A minibinder for an archaeal PadR-like regulator

We begin with a 68-residue minibinder whose three helices lie against an archaeal transcriptional regulator of the PadR-like family. All structures and binding outcomes here are computational predictions, not experimental measurements.

The target sequence: MQLKEKNLYKGIIYLTLLGIGESMGIRDKVNRELRSGLYTLFILKSVDALGKTYGYEIIKYIERKSDGRIKMKDATVYPVLRYLDRHKILKSFWATTGSGVPRKYYALTDEGKKLLKELIDDYRVLEKLAKNILEVGE

The starting design: LLEIVKDAVEDYRQAIKMIEESKDGKNKKKNKAKAKIYLYKFIYELFPEYEATEEERIIILKLVKEAQ

Backbone model:
């Protein structure tokens, strides 16, 4: 077991033994909920733009498109990819590239491409409605 | 939380199976170690974002130990 592997394993043990889970105040919880739907849309768009891709590329793509302002963690992206795969919005396949470690790649299905277009249109409507409800913009 | 960890362990086991079936016998040990590091890093980064119950923590520790 390599030194880095041992350190990560010990960290997992400490978290499980100490019972550490994230406790959030109400502001942070509401912000997380506000952002979660947008992040799913961003991930879908990233897969569309990249074609067949995997979690690291999606993270880097979103970071570049946001000028470094959005740095997603694998812990945020992975559950979304698995969820979309289960619902046949994405399809997945395994491939090994130069690294030698197999990676799970994702691409949009036909249903996923249709959903993405609909969600973008829904976002445009929601944006306009939100400005009126929140009394902002203009 | 538990479903996310189970999914990650499942993907890890599939990656290990593909490495074992690979014709690249020279790097199997190295590549298995890399796959395990990815799993541990993922689980380590996942815990701070969730408030796990004691039962979930016990099950997760068992899953991590079995993947070792």
């Amino acid at each position: 077991m390599q030194l880095k592997e041992k350190n990560l394993y010990k960290g997992i043990i400490y978290l499980t033994l100490l019972g550490i889970g994230e406790s959030m105040g109400i502001r942070d919880k509401v912000n997380r909920e506000l952002r979660s739907g947008l992040y799913t849309l961003f991930i879908l768009k990233s897969v569309d733009a990249l074609g067949k891709t995997y979690g690291y590329e999606i993270i880097k793509y979103i970071e570049r498109k946001s000028d470094g302002r959005i740095k997603m963690k694998d812990a945020t992206v992975y559950p979304v990819l698995r969820y979309l795969d289960r619902h046949k919005i994405l399809k997945s396949f395994w491939a090994t590239t130069g690294s030698g470690v197999p990676r799970k790649y994702y691409a949009l299905t036909d249903e996923g491409k249709k959903l993405l277009k609909e969600l973008i249109d829904d976002y445009r409507v929601l944006e306009k409605l939100a400005k009126n409800i929140l009394e902002v913009g203009e | 939380l538990l479903e996310i960890v189970k999914d990650a362990v499942e993907d890890y086991r599939q990656a290990i199976k593909m490495i074992e079936e690979s014709k690249d016998g020279k790097n199997k040990k190295k590549n298995k170690a890399k796959a395990k590091i990815y799993l541990y890093k993922f689980i380590y980064e996942l815990f701070p974002e969730y408030e796990a119950t004691e039962e979930e923590r016990i099950i997760i520790l068992k899953l991590v130990k079995e993947a070792q």

Helix 1 of the binder runs past the target's Tyr78, Pro79 and Arg82 to its strand residues Trp94 and Lys104. Helix 2 reaches from the target's loop around Val101 to its helix bearing Leu8, Ile12 and Leu15, where helix 3 also rests. Each trial edits the best binder so far, which we call the reference.

1. We start with A15G and F47Y. Ala15 rests on the target's Trp94, and Phe47 on its Leu15. The pair is expected to hurt. Tyr47 keeps its contact and adds a hydrogen bond to the target's Thr16, but Gly15 only grazes the tryptophan. Glycine removes a methyl group and favors helices less, which may outweigh the new bond.

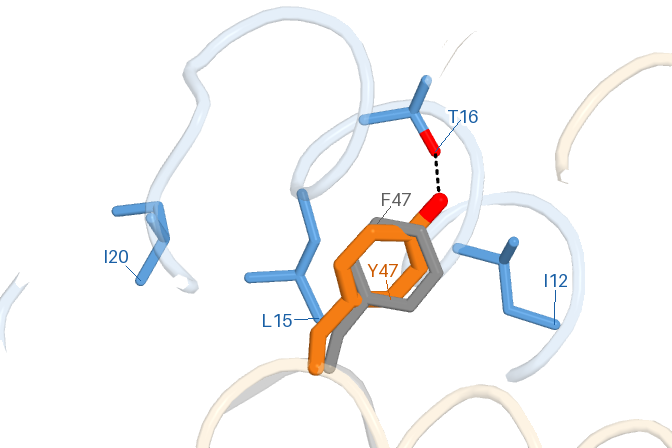
F47Y near the target's Leu15 and Thr16, with the old side chain gray, the new one orange and target residues blue. Throughout, dashed lines are the polar contacts of just the one model drawn; the text goes by what most predictions agree on, which may be fewer bonds.

2. Next come M18I and K34E. Met18 lies against the target's Trp94 and Pro102, and Lys34 against its Val101. The calculation favors this variant, which becomes the reference. Both positions keep their partners, binder Tyr38 gains a hydrogen bond to target Asp74, and binder Asn31 moves its bond from the backbone of target Gly100 to Ser99. The less flexible isoleucine may suit this nonpolar patch, though we cannot separate the edits.

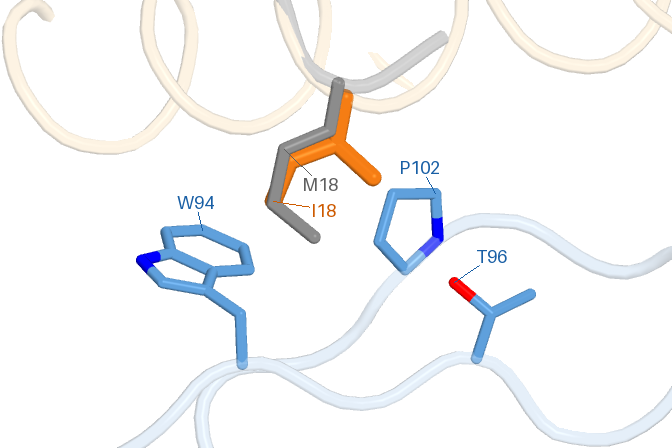
M18I beside the target's Trp94, Thr96 and Pro102.

3. Now D7E and I19F. Asp7 contacts the target's Tyr78 and forms salt bridges with its Arg82 and Arg86, while Ile19 meets its Pro102. These edits are predicted to impair binding severely, and no reliable placement emerges. Glutamate keeps the charge, so its extra length or the bulk of phenylalanine could be responsible.

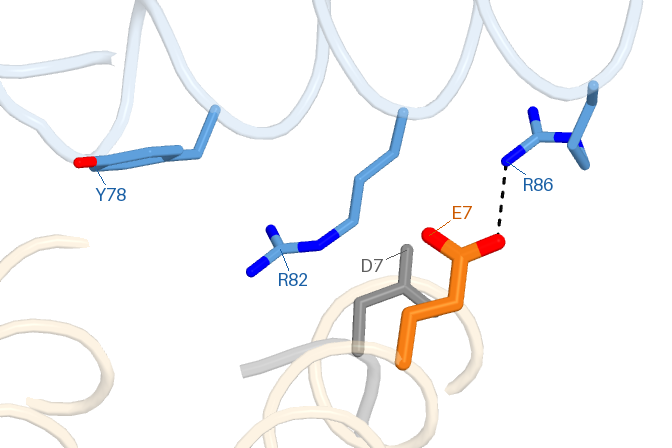
D7E with the target's Tyr78, Arg82 and Arg86.

4. We try D11G and R57Q. Asp11 hydrogen-bonds to the target's Tyr78, pairs with its Arg82 and Lys104, and touches Trp94. Arg57 lies along the target's Thr16 and bonds to its Gly19 backbone. The variant is strongly disfavored by the calculation, which cannot position it with confidence. Losing a carboxylate between two positive charges is a plausible cause.

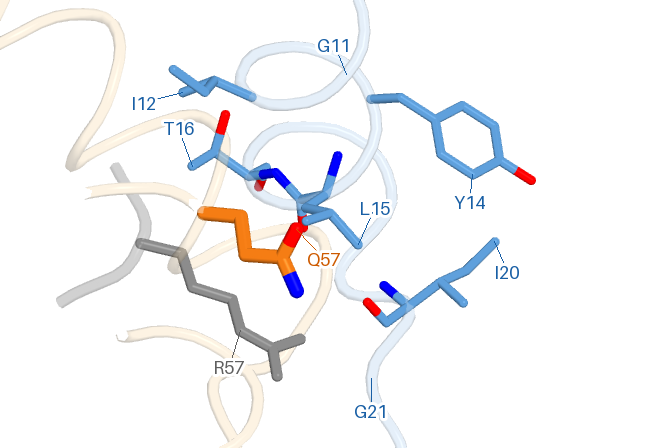
R57Q, overlaid on the earlier pose, near the target's Leu15, Thr16 and Ile20.

5. Here the edits are N31T and L61F. Asn31 bonds to the target's Ser99 backbone and touches Gly100 and Val101; Leu61 meets its Ile13 and Thr16. Predicted binding is essentially unchanged, and we keep the reference. Thr31 retains only Val101, and Phe61 has no persistent partner, so the lost contacts seem to contribute little.

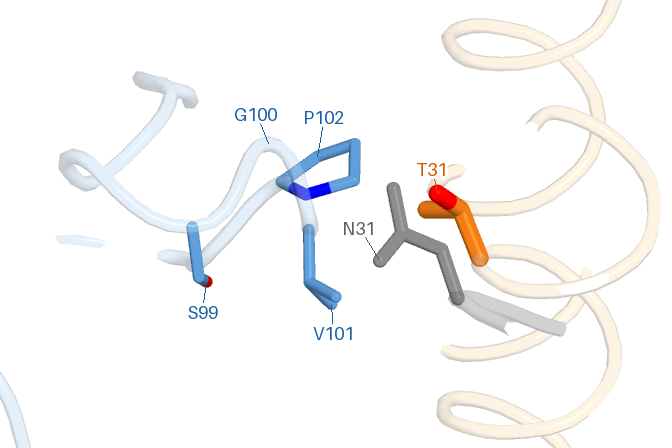
N31T beside the target's loop from Ser99 to Pro102.

6. Consider I4L and E34A. Ile4 sits on the target's Pro79, and Glu34 on its Val101. Together they are predicted to destabilize the complex. Leu4 still reaches the proline, but Ala34 hardly reaches the valine. Binder Glu3 also loses a salt bridge to target Arg86, and binder Glu45 approaches the like-charged target Asp74. Both thinner packing and poorer electrostatics may contribute.

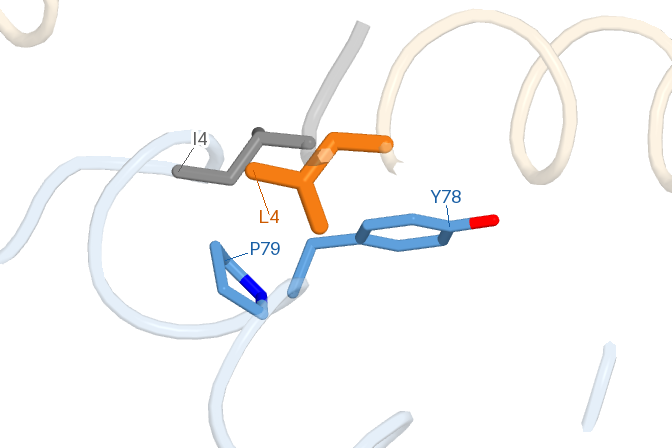
I4L against the target's Tyr78 and Pro79.

7. Next we pair I4V with A15F, where the old residues touch the target's Pro79 and Trp94, respectively. This is expected to hurt. Val4 keeps the proline, and Phe15 extends to the target's Val101 and Pro102, but the binder shifts and its Asn31 leaves that loop. Perhaps alanine fits best, with glycine too small and phenylalanine too large.

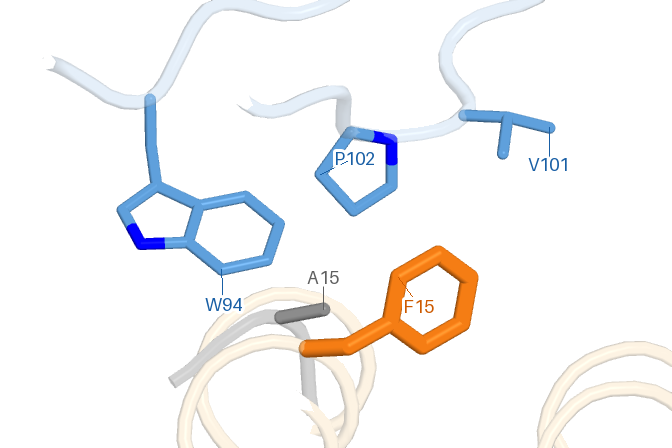
A15F among the target's Trp94, Val101 and Pro102.

8. We turn to D11I and R57S. Asp11 links the target's Tyr78, Arg82 and Lys104, and Arg57 contacts its Thr16 and Gly19. The prediction is for greatly impaired binding, with no dependable pose. Isoleucine offers neither charge nor a side-chain hydrogen bond, which probably suits that polar cluster poorly, although the arginine is gone too.

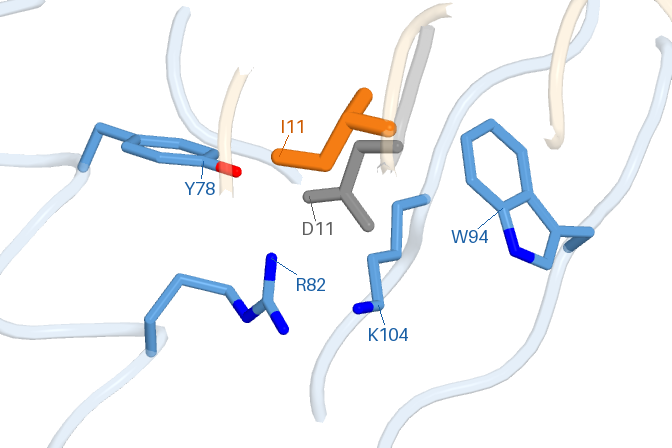
D11I, overlaid on the earlier pose, with the target's Tyr78, Arg82, Trp94 and Lys104.

9. Now take D7N and L46Y. Asp7 pairs with the target's Arg82 and Arg86, while Leu46 just brushes its Ala75. The calculation strongly disfavors the result. Asn7 hydrogen-bonds to Arg82 but cannot form either salt bridge, and Tyr46 makes no better contact. The binder shifts, and its Ala8 leaves target Tyr78. The missing charge may explain this, as may the larger ring.

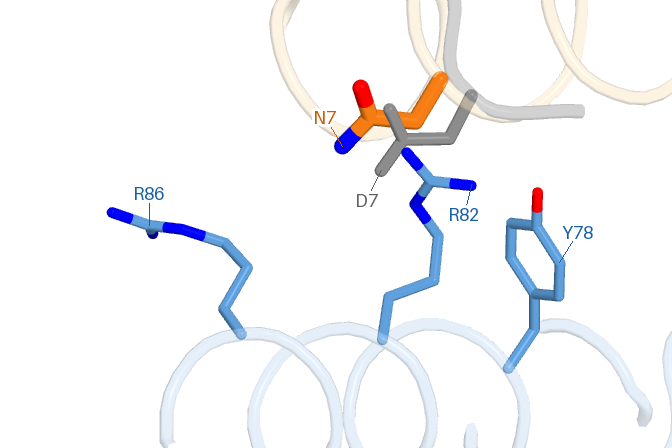
D7N facing the target's Tyr78, Arg82 and Arg86.

10. This trial combines D11V and I19T. Asp11 sits between the target's Arg82 and Lys104, and Ile19 covers its Pro102. We expect the pair to hurt badly, and the calculation finds no trustworthy arrangement. Valine removes a charge from a polar site, while threonine brings a hydroxyl to a nonpolar one; either mismatch could matter.

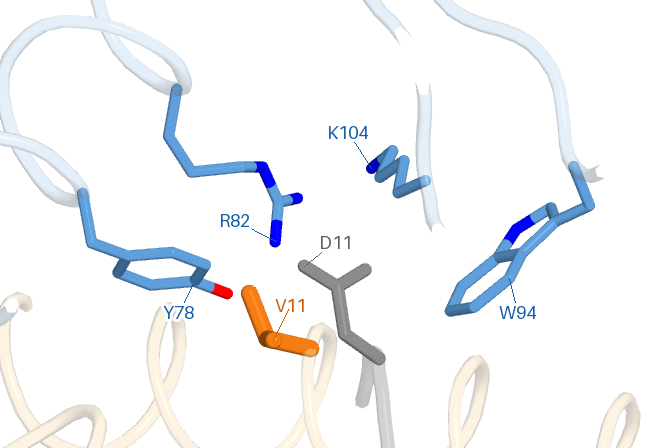
D11V, overlaid on the earlier pose, amid the target's Tyr78, Arg82, Trp94 and Lys104.

11. Next are Y44L and K65I. Tyr44 lies over the target's Gly11, Ile12 and Leu15, and Lys65 skims its Tyr9. These edits are predicted to stabilize the complex, so we carry both forward. Leu44 adds the target's Leu8, while Ile65 remains peripheral. Binder Glu45 gains contact with target Lys73 and a bond to the Asp74 backbone. Leucine may nest better against this aliphatic surface.

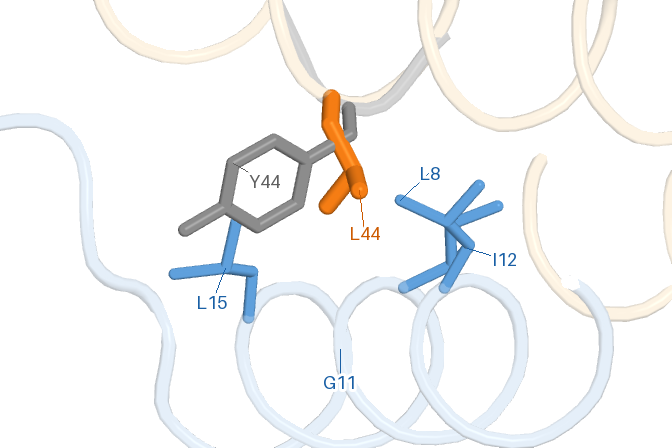
Y44L over the target's Leu8, Gly11, Ile12 and Leu15.

12. We now make D11N and N31Q. Asp11 holds its salt bridges to the target's Arg82 and Lys104, and Asn31 bonds to its Ser99 backbone. Binding is predicted to be heavily impaired, and the pose becomes uncertain. Asparagine nearly matches aspartate in shape, which points to charge as the requirement, though the longer Gln31 may contribute.

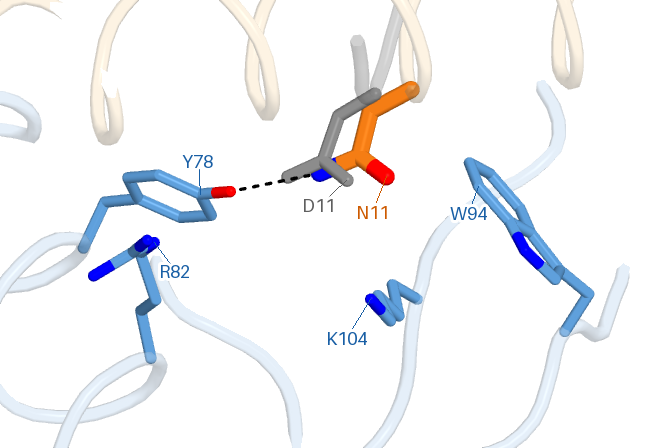
D11N with the target's Tyr78, Arg82, Trp94 and Lys104.

13. Consider F42L with R57Q. Phe42 contacts the target's Asp74, Ala75 and Tyr78, and Arg57 its Thr16 and Gly19. The combination is expected to help and becomes the reference. Leu42 keeps all three partners, while Gln57 scarcely reaches Thr16. The binder shifts, bringing its Ile4 onto target Tyr78 and separating its Asp7 from target Arg82. The smaller leucine may permit better seating. Since R57Q is tolerated here, D11G looks the likelier cause in trial 4.

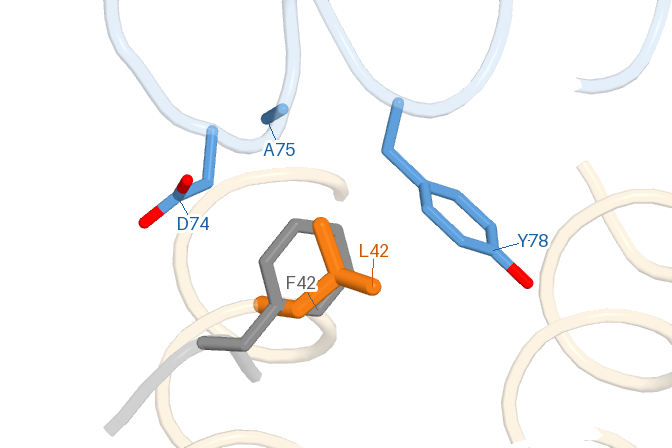
F42L beside the target's Asp74, Ala75 and Tyr78.

14. Then come D11M and I18W. Asp11 engages the target's Tyr78, Arg82 and Lys104; Ile18 rests on its Trp94 and Pro102. The complex is predicted to be greatly destabilized, with no convincing pose. Tryptophan may crowd its site, but every replacement of Asp11 has met this fate, whatever edit accompanies it, suggesting that the carboxylate is needed.

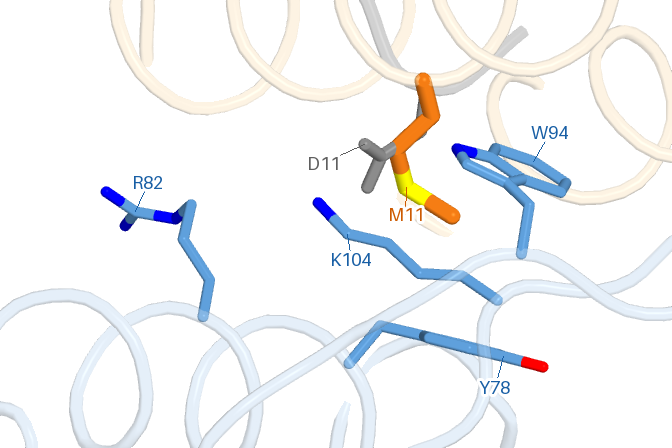
D11M among the target's Tyr78, Arg82, Trp94 and Lys104.

15. We move to Y50F and K62A. Tyr50 only grazes the target's Pro79, and Lys62 has no lasting partner. The calculation disfavors the pair. Phe50 brushes the target's Arg32, Ala62 stays free, and binder Asp7 even regains its salt bridge to target Arg82. The contacts do not explain this outcome.

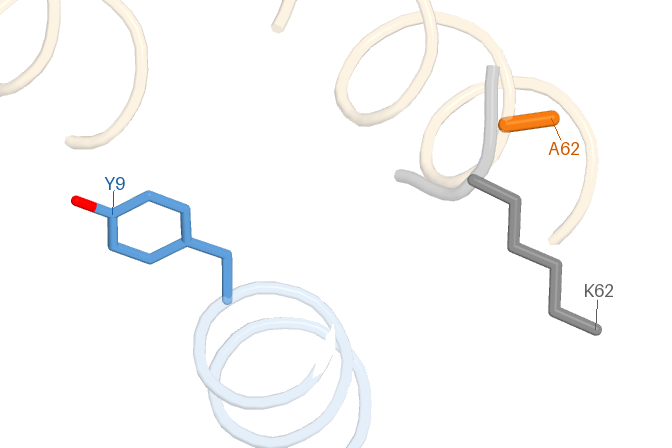
K62A and the target's Tyr9.

16. Now L46N and E51K. Leu46 sits on the target's Ala75, and Glu51 forms a salt bridge with its Arg32. This is expected to hurt considerably. Lys51 loses its partner, Asn46 hardly touches the alanine, and the binder shifts, taking its Leu42 off Ala75 too. Reversing a charge near arginine and weakening a nonpolar contact are both plausible costs.

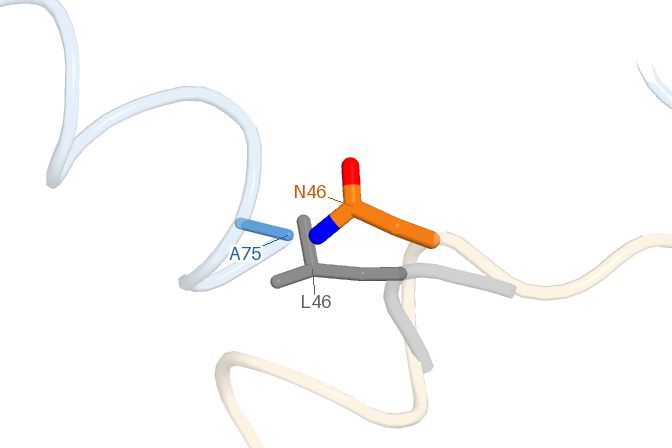
L46N near the target's Ala75, with the old binder overlaid on the new pose.

17. Next we try I37E and Y40N, at positions with no persistent target contact in the reference. The edits are predicted to improve binding, and both are kept. Neither new residue gains a steady partner, but binder Asp7 recovers its salt bridge to target Arg82, and binder Asn31 bonds to the target's Val101 backbone. The benefit seems indirect, perhaps because polar side chains suit these unengaged positions.

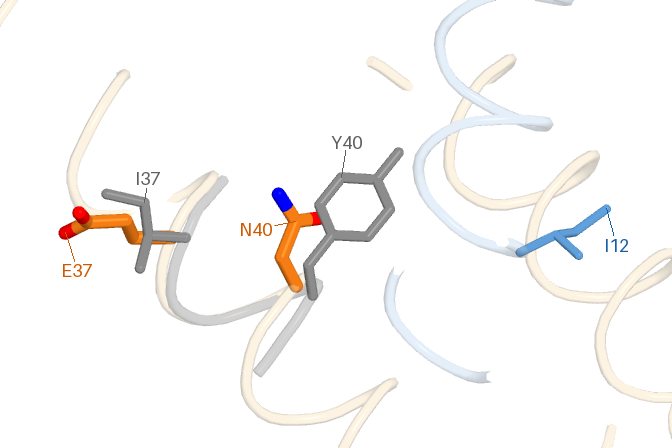
I37E and Y40N with the target's Ile12.

18. Here we have A8L and A35G. Ala8 nestles against the target's Tyr78 and hydrogen-bonds to it through the backbone, while Ala35 skims its Val101. The variant is strongly disfavored by the calculation. Leu8 keeps both interactions, but Gly35 loses touch, and binder Asp7 stops packing against Tyr78. Leucine may crowd the tyrosine, or glycine may loosen helix 2.

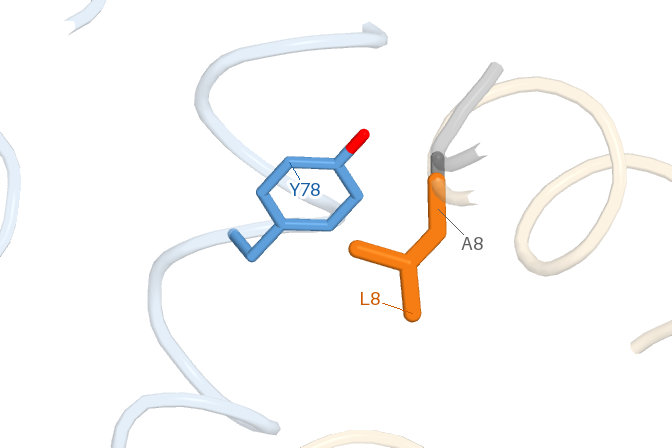
A8L against the target's Tyr78.

19. We take P48Q and I65E. Pro48 brushes the target's Arg32, and Ile65 rests on its Leu8. The expected effect is roughly neutral, so the reference stands. Gln48 makes only glancing contacts, Glu65 approaches the like-charged target Glu5, and binder Asp7 loses target Arg82. The contacts do not show why this costs so little.

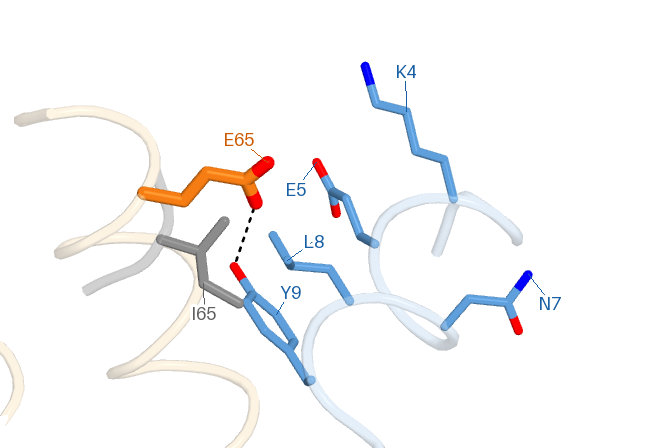
I65E near the target's Glu5, Leu8 and Tyr9.

The best design comes from trial 17 and carries M18I, K34E, I37E, Y40N, F42L, Y44L, R57Q and K65I. It is predicted to bind much better than the start, with a confidently modelled interface.

The final design: LLEIVKDAVEDYRQAIKIIEESKDGKNKKKNKAEAKEYLNKLILELFPEYEATEEEQIIILKLVIEAQ

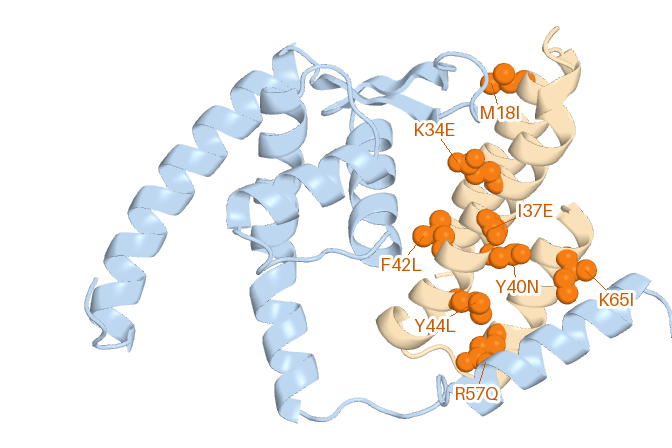
The final complex, with the target pale blue, the binder pale orange and side chains that differ from the start as orange spheres.

So what does this target want? Edits always come in pairs, so single assignments remain inferences. Above all, the predictions favor an acidic face on helix 1, with Asp11 meeting the target's Tyr78, Arg82 and Lys104, and Asp7 reaching its Arg86 and, less consistently, Arg82. Around these, they favor small Ala8 and Ala15 against the target's Tyr78 and Trp94, and isoleucines at binder positions 4, 18 and 19 against its Pro79, Trp94 and Pro102.

Along helix 2, they favor leucines at 42 and 46 by the target's Ala75 and at 44 by its Leu15, with polar residues at the unengaged positions 37 and 40. Binder positions 57, 61 and 65 appear more forgiving. The predictions argue against removing the acidic groups of helix 1, putting a positive charge at binder position 51 near target Arg32, and replacing the interface alanines with glycine or bulky side chains.